Computed redesign of a minibinder against the exodeoxyribonuclease 7 small subunit

The most distinctive residue of the site was a tryptophan, the first of two in the target, set among leucines, valines and acidic residues on a helical surface. The target was the small subunit of exodeoxyribonuclease 7 from Actinomycetes, possibly a single domain of it. No assay stood behind what follows: the structures, the contacts and the verdicts on binding were all computed by a model.

Target sequence: MSTPEPTAEPTQTYEQAREELADVVRRLEAGGLTLEESLALWERGEQLAELCQHWLDRARERLAAAAPTDD
Starting minibinder: EEEEEESSSERAKRKLLRLLYRLLKELKALKRIVRRHLAAIDADEDADTDEERARQKAYYKGLLKRLDKREDKFEDMIEDIENA

Modelled complex:
């Protein structure tokens, strides 16, 4: 019994990453963090933004593939 | 009422734009927070040293530059989708 490979559902993984990014924003905006906690949250935010970007790039590719070229 | 019947391509385009704008909103919020931290460093005369203040400024300026770059990429994606 092997661990299934993460073939994320595009919208589900995007929504999870975006919600976590929104939480990072809230924590940073609230303040009261140590420097180390803030640095970790900034790094996490960058990772989440990159994940969201990746999924949107794939969705854009599917949109382009589904629409015929007008050229 | 007839205007509610749009192609599946246009519906997909609007869905992607909505997702992108929601993500862009989060990036703009992060940039706002970084700018607040930068301003607080300049206003805080009780900071330990000029060296420490300069280190923190460099860090947040680097973050702002990365966030700017990411935002530009999202704006390019929006334009690409709108033209698709």
């Amino acid at each position: 019994m092997s661990t299934p490979e993460p073939t994320a559902e595009p919208t589900q993984t995007y929504e999870q990453a975006r919600e976590e990014l929104a939480d990072v924003v809230r924590r940073l905006e609230a303040g009261g963090l140590t420097l180390e906690e803030s640095l970790a949250l900034w790094e996490r935010g960058e990772q989440l933004a990159e994940l969201c970007q990746h999924w949107l790039d794939r969705a854009r590719e599917r949109l382009a593939a589904a629409a015929p070229t007008d050229d | 009422e007839e205007e509610e019947e749009e192609s599946s391509s246009e519906r997909a385009k609007r869905k992607l734009l909505r997702l992108l704008y929601r993500l862009l909103k989060e990036l703009k919020a992060l940039k706002r927070i970084v700018r607040r931290h930068l301003a607080a460093i300049d206003a805080d005369e009780d900071a330990d040293t000029d060296e420490e203040r300069a280190r923190q400024k460099a860090y947040y300026k680097g973050l702002l530059k990365r966030l700017d770059k990411r935002e530009d990429k999202f704006e390019d994606m929006i334009e690409d989708i709108e033209n698709a």

The tryptophan was W42. In the starting design, L30, I33 and V34 on the binder's first helix met it, together with Y59, Y60 and L63 on the second. Elsewhere on helix 1, L19 lay against the target's Y14 and L56, and E26 paired with its R18. On helix 2, R70 lay over A49, E50 and Q53. Each mutant below was compared with the baseline, the best design so far.

The first mutant carried K15->M/L30->Y/R70->V, and it underperformed in silico by a wide margin. L30 had met V25 and W42, R70 had hydrogen-bonded to Q53, and K15 had made little contact. The model found no reliable placement for the mutant, so the loss could not be assigned to one swap. The baseline stayed.

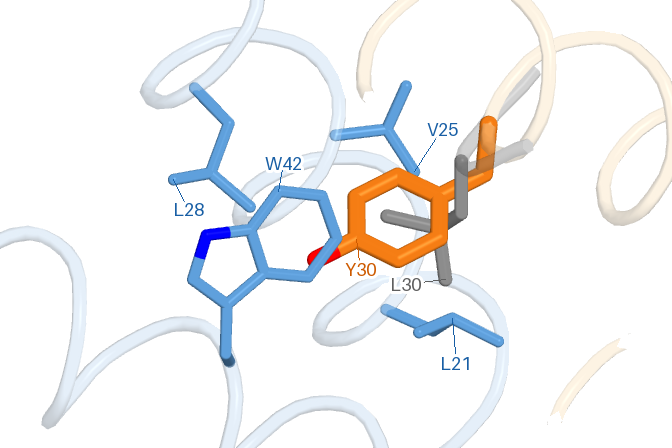
L30->Y on the binder, with the old side chain gray, the new one orange and target residues L21, V25, L28 and W42 blue, the mutant laid onto the earlier design's pose. In every panel, a dashed line is a polar contact in that particular model; the text follows the consensus of the predictions, so the two can differ.

S9->F/R70->M came next and underperformed in silico. S9, near the start of helix 1, had only grazed the target's L63 and A67, whereas R70 had held Q53. Methionine cannot replace arginine's charge, but without a trustworthy pose the cause stayed open. Neither swap was kept.

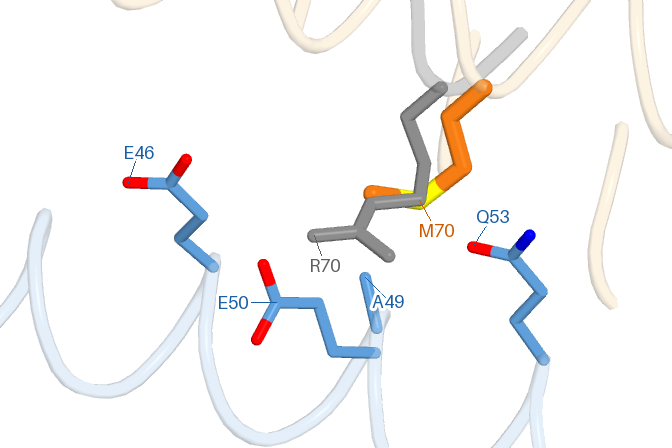
R70->M on the binder, beside target residues E46, A49, E50 and Q53.

In L20->W/R36->T/Y59->F, performance in silico was level with the baseline, which was retained. On helix 1, W20 kept the contact with L56 and added Q53, while position 36 touched nothing steadily before or after. On helix 2, F59 still met L39 and W42, which suggests that tyrosine's hydroxyl mattered little there.

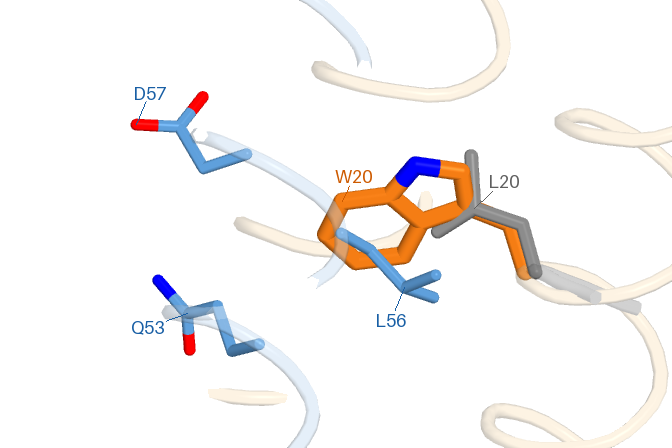
L20->W on the binder, beside target residues Q53, L56 and D57.

R22->E/E26->R/L63->S underperformed in silico. The E26 salt bridge with R18 was lost, and R26 lay against E29 instead; E22 no longer met R18. On helix 2, S63 lost the contact with W42, plausibly because serine is small and polar. The binder also shifted, so the three effects could not be separated, and the baseline stood.

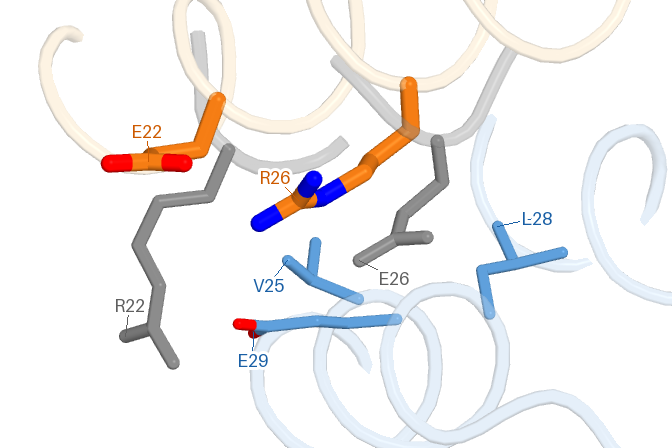
R22->E and E26->R on the binder, beside target residues V25, L28 and E29, the old binder laid onto the new pose.

With L19->P/R70->L, the mutant underperformed in silico by a wide margin. L19 had made a backbone hydrogen bond to Y14 from within helix 1. Proline lacks the backbone hydrogen for such a bond and tends to disrupt helices, a likely reason for the fall, although R70 changed too and no dependable pose emerged. The baseline was unchanged.

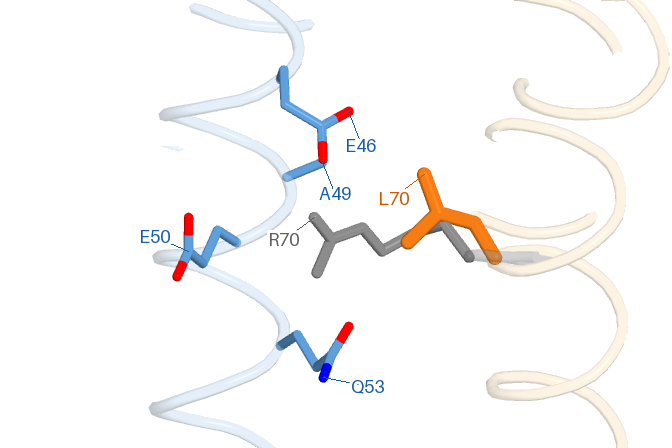
R70->L on the binder, beside target residues E46, A49, E50 and Q53, the mutant laid onto the earlier design's pose.

L19->A/L63->K/A84->M outperformed the baseline in silico by a wide margin, and all three swaps were carried forward. A19 still met Y14 and L56, though without the backbone hydrogen bond. K63 kept its contact with W42 and gained a salt bridge with E46, a fitting partner for a positive charge. At the binder's C-terminal end, M84 reached the target's L63 and A64, where alanine had touched nothing. The gain belonged to the group, since no swap was tested alone.

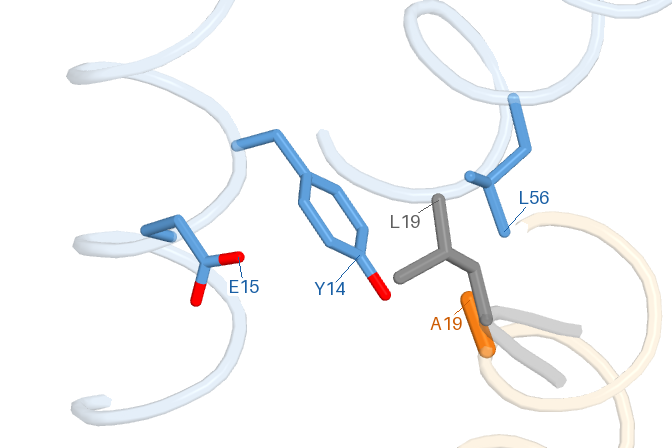
L19->A on the binder, beside target residues Y14, E15 and L56.

On that new baseline, K63->R/M84->E underperformed in silico. R63 bridged both E43 and E46 but no longer lay against W42, and E84 lost the contacts with L63 and A64. A charged side chain is a poor match for those two nonpolar residues, which may have contributed. The baseline kept K63 and M84.

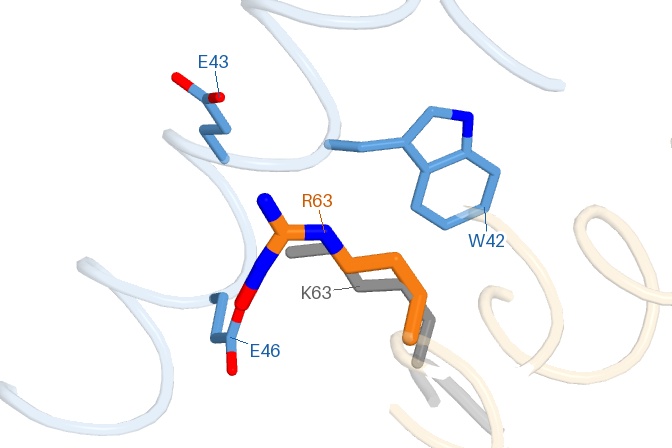
K63->R on the binder, beside target residues W42, E43 and E46.

E26->Y/A47->G outperformed the baseline in silico, and both swaps were kept. In the current pose E26 had met A22 and V25 without its former salt bridge. Y26 held those contacts, added L21 and hydrogen-bonded to R18, so a large aromatic ring with a polar end plausibly suited this mixed patch. Position 47, at the end of helix 1, touched nothing in either form.

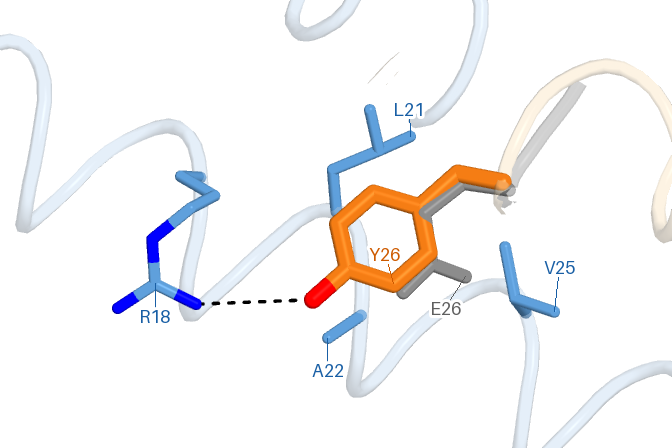
E26->Y on the binder, beside target residues R18, L21, A22 and V25.

S9->F/F74->T also outperformed in silico, and both swaps entered the baseline. F9 now lay against L63 and A67, which serine had barely reached; its larger nonpolar surface probably helped. On helix 2, T74 exchanged a packing contact with Q53 for a hydrogen bond. Because S9->F had earlier appeared in a losing mutant, its value seemed to depend on its companions or on the background.

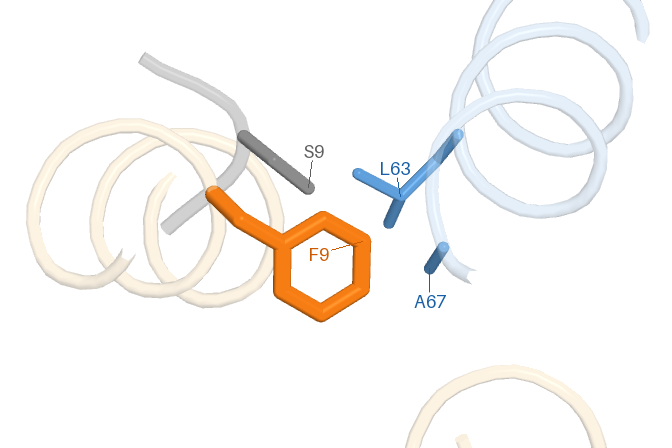
S9->F on the binder, beside target residues L63 and A67.

A29->I/V34->I performed on par with the baseline in silico, so neither was adopted. I29 kept V25 and added E29, and I34 stayed on W42. Neighboring L30 lost V25 and I33 lost E29, so the extra bulk may simply have redistributed contacts along helix 1.

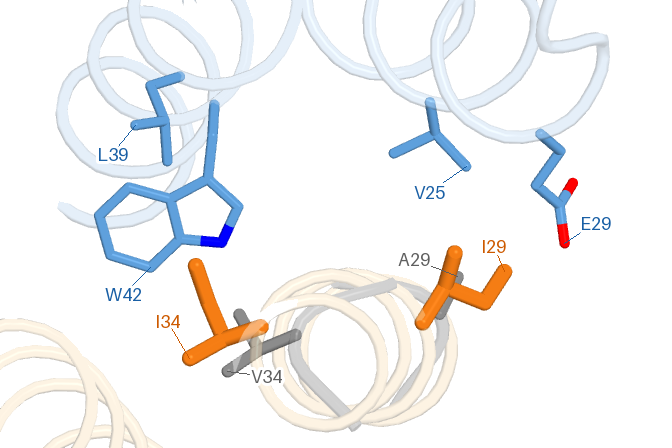
A29->I and V34->I on the binder, beside target residues V25, E29, L39 and W42.

L30->N/V34->A/M77->L underperformed in silico by a wide margin. N30 only brushed L35 and W42, losing V25, and A34 no longer reached W42. Less nonpolar surface around the tryptophan was a likely part of the problem. On helix 2, L77 left L56, D57 and R60 for E50, but the whole pose had changed, so blame could not be divided. The baseline remained.

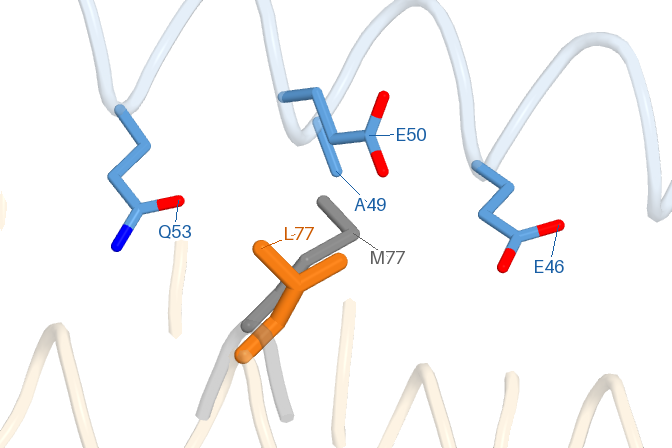
M77->L on the binder, beside target residues E46, A49, E50 and Q53, the old binder laid onto the new pose.

R22->Q/V34->I made no clear difference in silico, and the baseline was left alone. R22 had sat against R18 with like charges close together. Q22 removed that repulsion and kept the contact, yet no gain followed, so the clash was probably not costly. I34 again held W42.

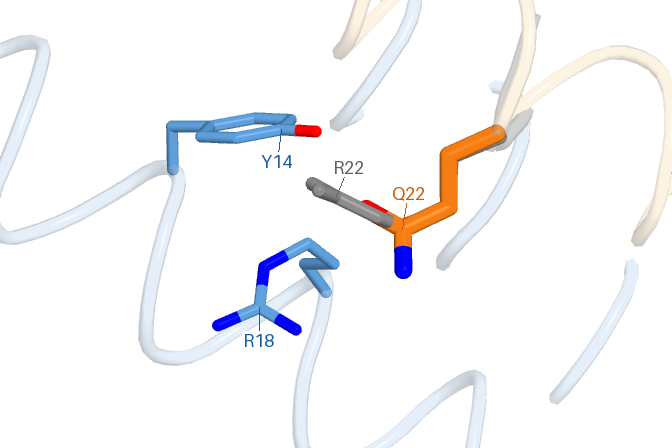
R22->Q on the binder, beside target residues Y14 and R18.

A29->I/D46->H/Q56->M was another tie in silico and was not carried forward. I29 repeated its contacts with V25 and E29, H46 newly met L35, and M56 only skimmed L39. Losses by L30, I33 and K63 may have offset these modest additions.

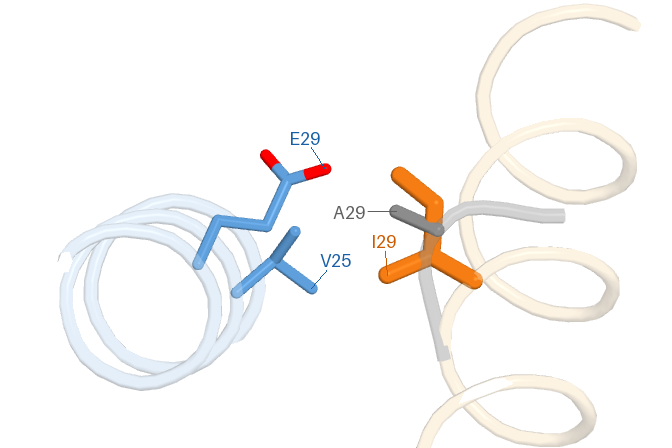
A29->I on the binder, beside target residues V25 and E29.

D48->M/Y60->L/R70->M neither outperformed nor underperformed in silico, leaving the baseline in place. M70 lost the salt bridge with E46 but kept A49, E50 and a backbone hydrogen bond to Q53. New salt bridges from K63 and R66 may have compensated. L60 weakened the contact with L39, while position 48, in the loop, stayed clear of the target.

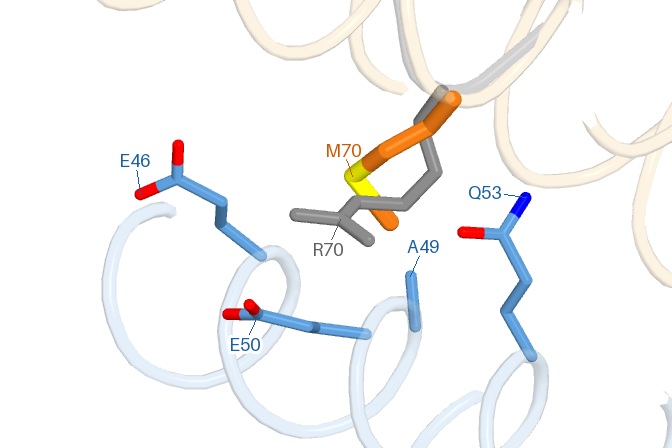
R70->M on the binder, beside target residues E46, A49, E50 and Q53.

Y59->W/T74->I equaled the baseline in silico, and neither swap was kept. W59 stayed on L39, as the tyrosine had. I74 gave up the hydrogen bond to Q53 but still lay against it, which suggests that this position tolerated both polar and nonpolar side chains.

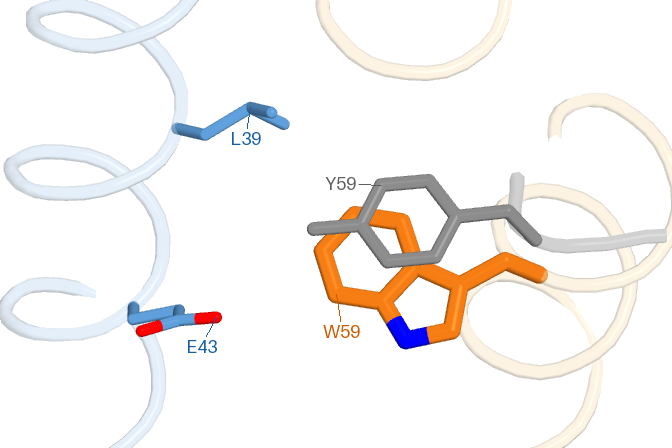
Y59->W on the binder, beside target residues L39 and E43.

For A19->R/L30->M/D80->S, the in silico result was again about even, and the baseline held. R19 met Y14 and L56 and paired with E15. M30 kept V25 and W42, as expected of another flexible nonpolar side chain. On helix 2, S80 lost the salt bridge with R60, without a visible overall penalty.

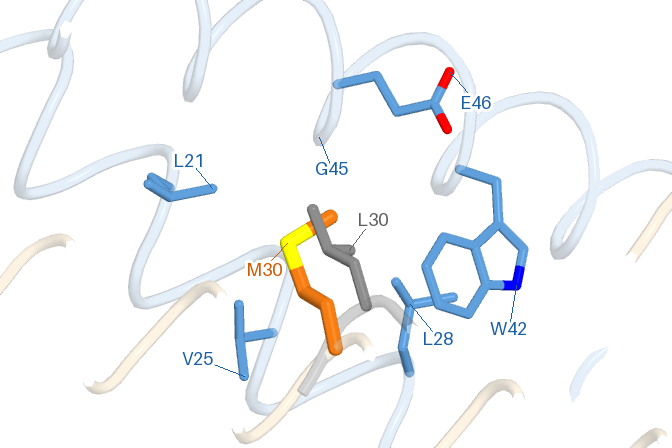
L30->M on the binder, beside target residues L21, V25, L28, W42, G45 and E46.

V34->I/R70->M performed much like the baseline in silico and was not adopted. I34 held W42 once more. M70 again gave up the E46 salt bridge while K63 gained one with that residue, a plausible reason for the balance.

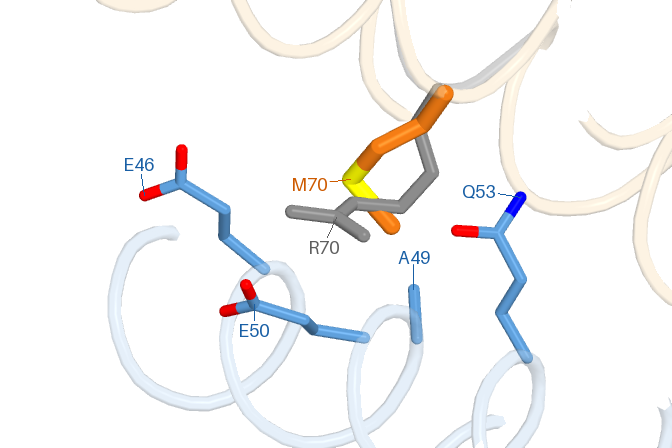
R70->M on the binder, beside target residues E46, A49, E50 and Q53.

R22->Y/I33->T/L67->M brought no distinct change in silico, so the baseline was retained. Y22 stayed on R18. T33 kept L28 and E29 and hydrogen-bonded to W42, but L30 lost its contacts with that tryptophan. On helix 2, M67 moved from W42 to E46. Gains and losses appeared to cancel.

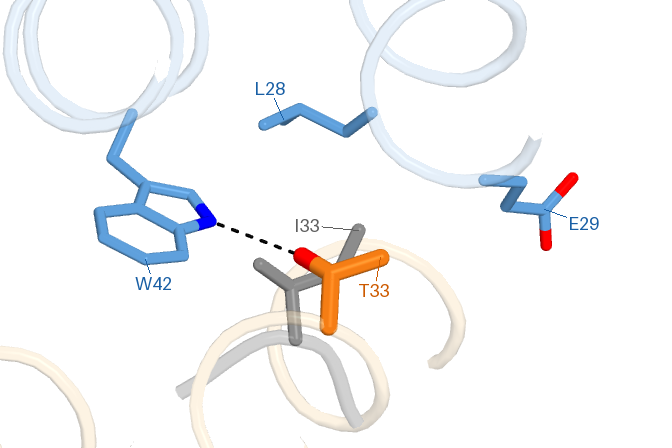
I33->T on the binder, beside target residues L28, E29 and W42.

The overall best was therefore the S9->F/F74->T mutant, which also carried L19->A, L63->K, A84->M, E26->Y and A47->G. It outperformed the starting design in silico by a wide margin, with a confidently predicted interface.

Final design: EEEEEESSFERAKRKLLRALYRLLKYLKALKRIVRRHLAAIDADEDGDTDEERARQKAYYKGKLKRLDKREDKTEDMIEDIENM

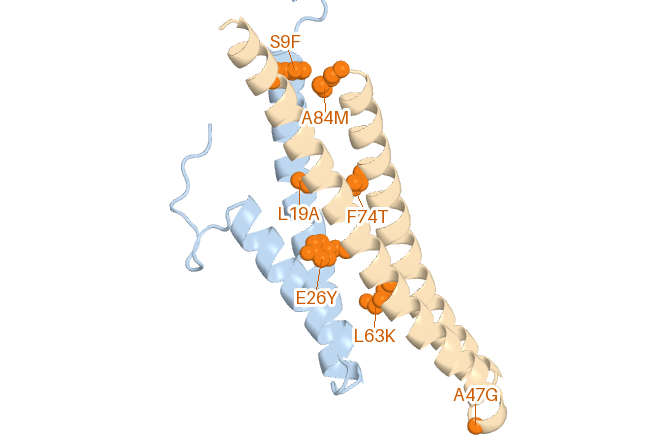
The whole final complex, with the target pale blue, the binder pale orange and the side chains that differ from the start shown as orange spheres.

What this target wanted, so far as the predictions showed, was a nonpolar helix face around W42 with charge at its edge. They favored leucine or methionine at position 30 and valine or isoleucine at 34; asparagine and alanine there fell together in one mutant. Position 63 favored lysine, which could touch W42 and pair with E43 or E46, while serine and arginine lost only in company. Tyrosine suited position 26, beside R18, L21, A22 and V25. Alanine or arginine was accepted at 19, but proline was best avoided. Nonpolar side chains at 9 and 84 could cover the target's L63 and A67 or A64, though neither was tested alone. Position 70 was conditional: methionine appeared in a losing mutant early and in level ones later, so arginine was useful there but not clearly essential. Position 22 accepted arginine, glutamine or tyrosine; glutamate there was tried only within a losing group, and remained a doubtful choice.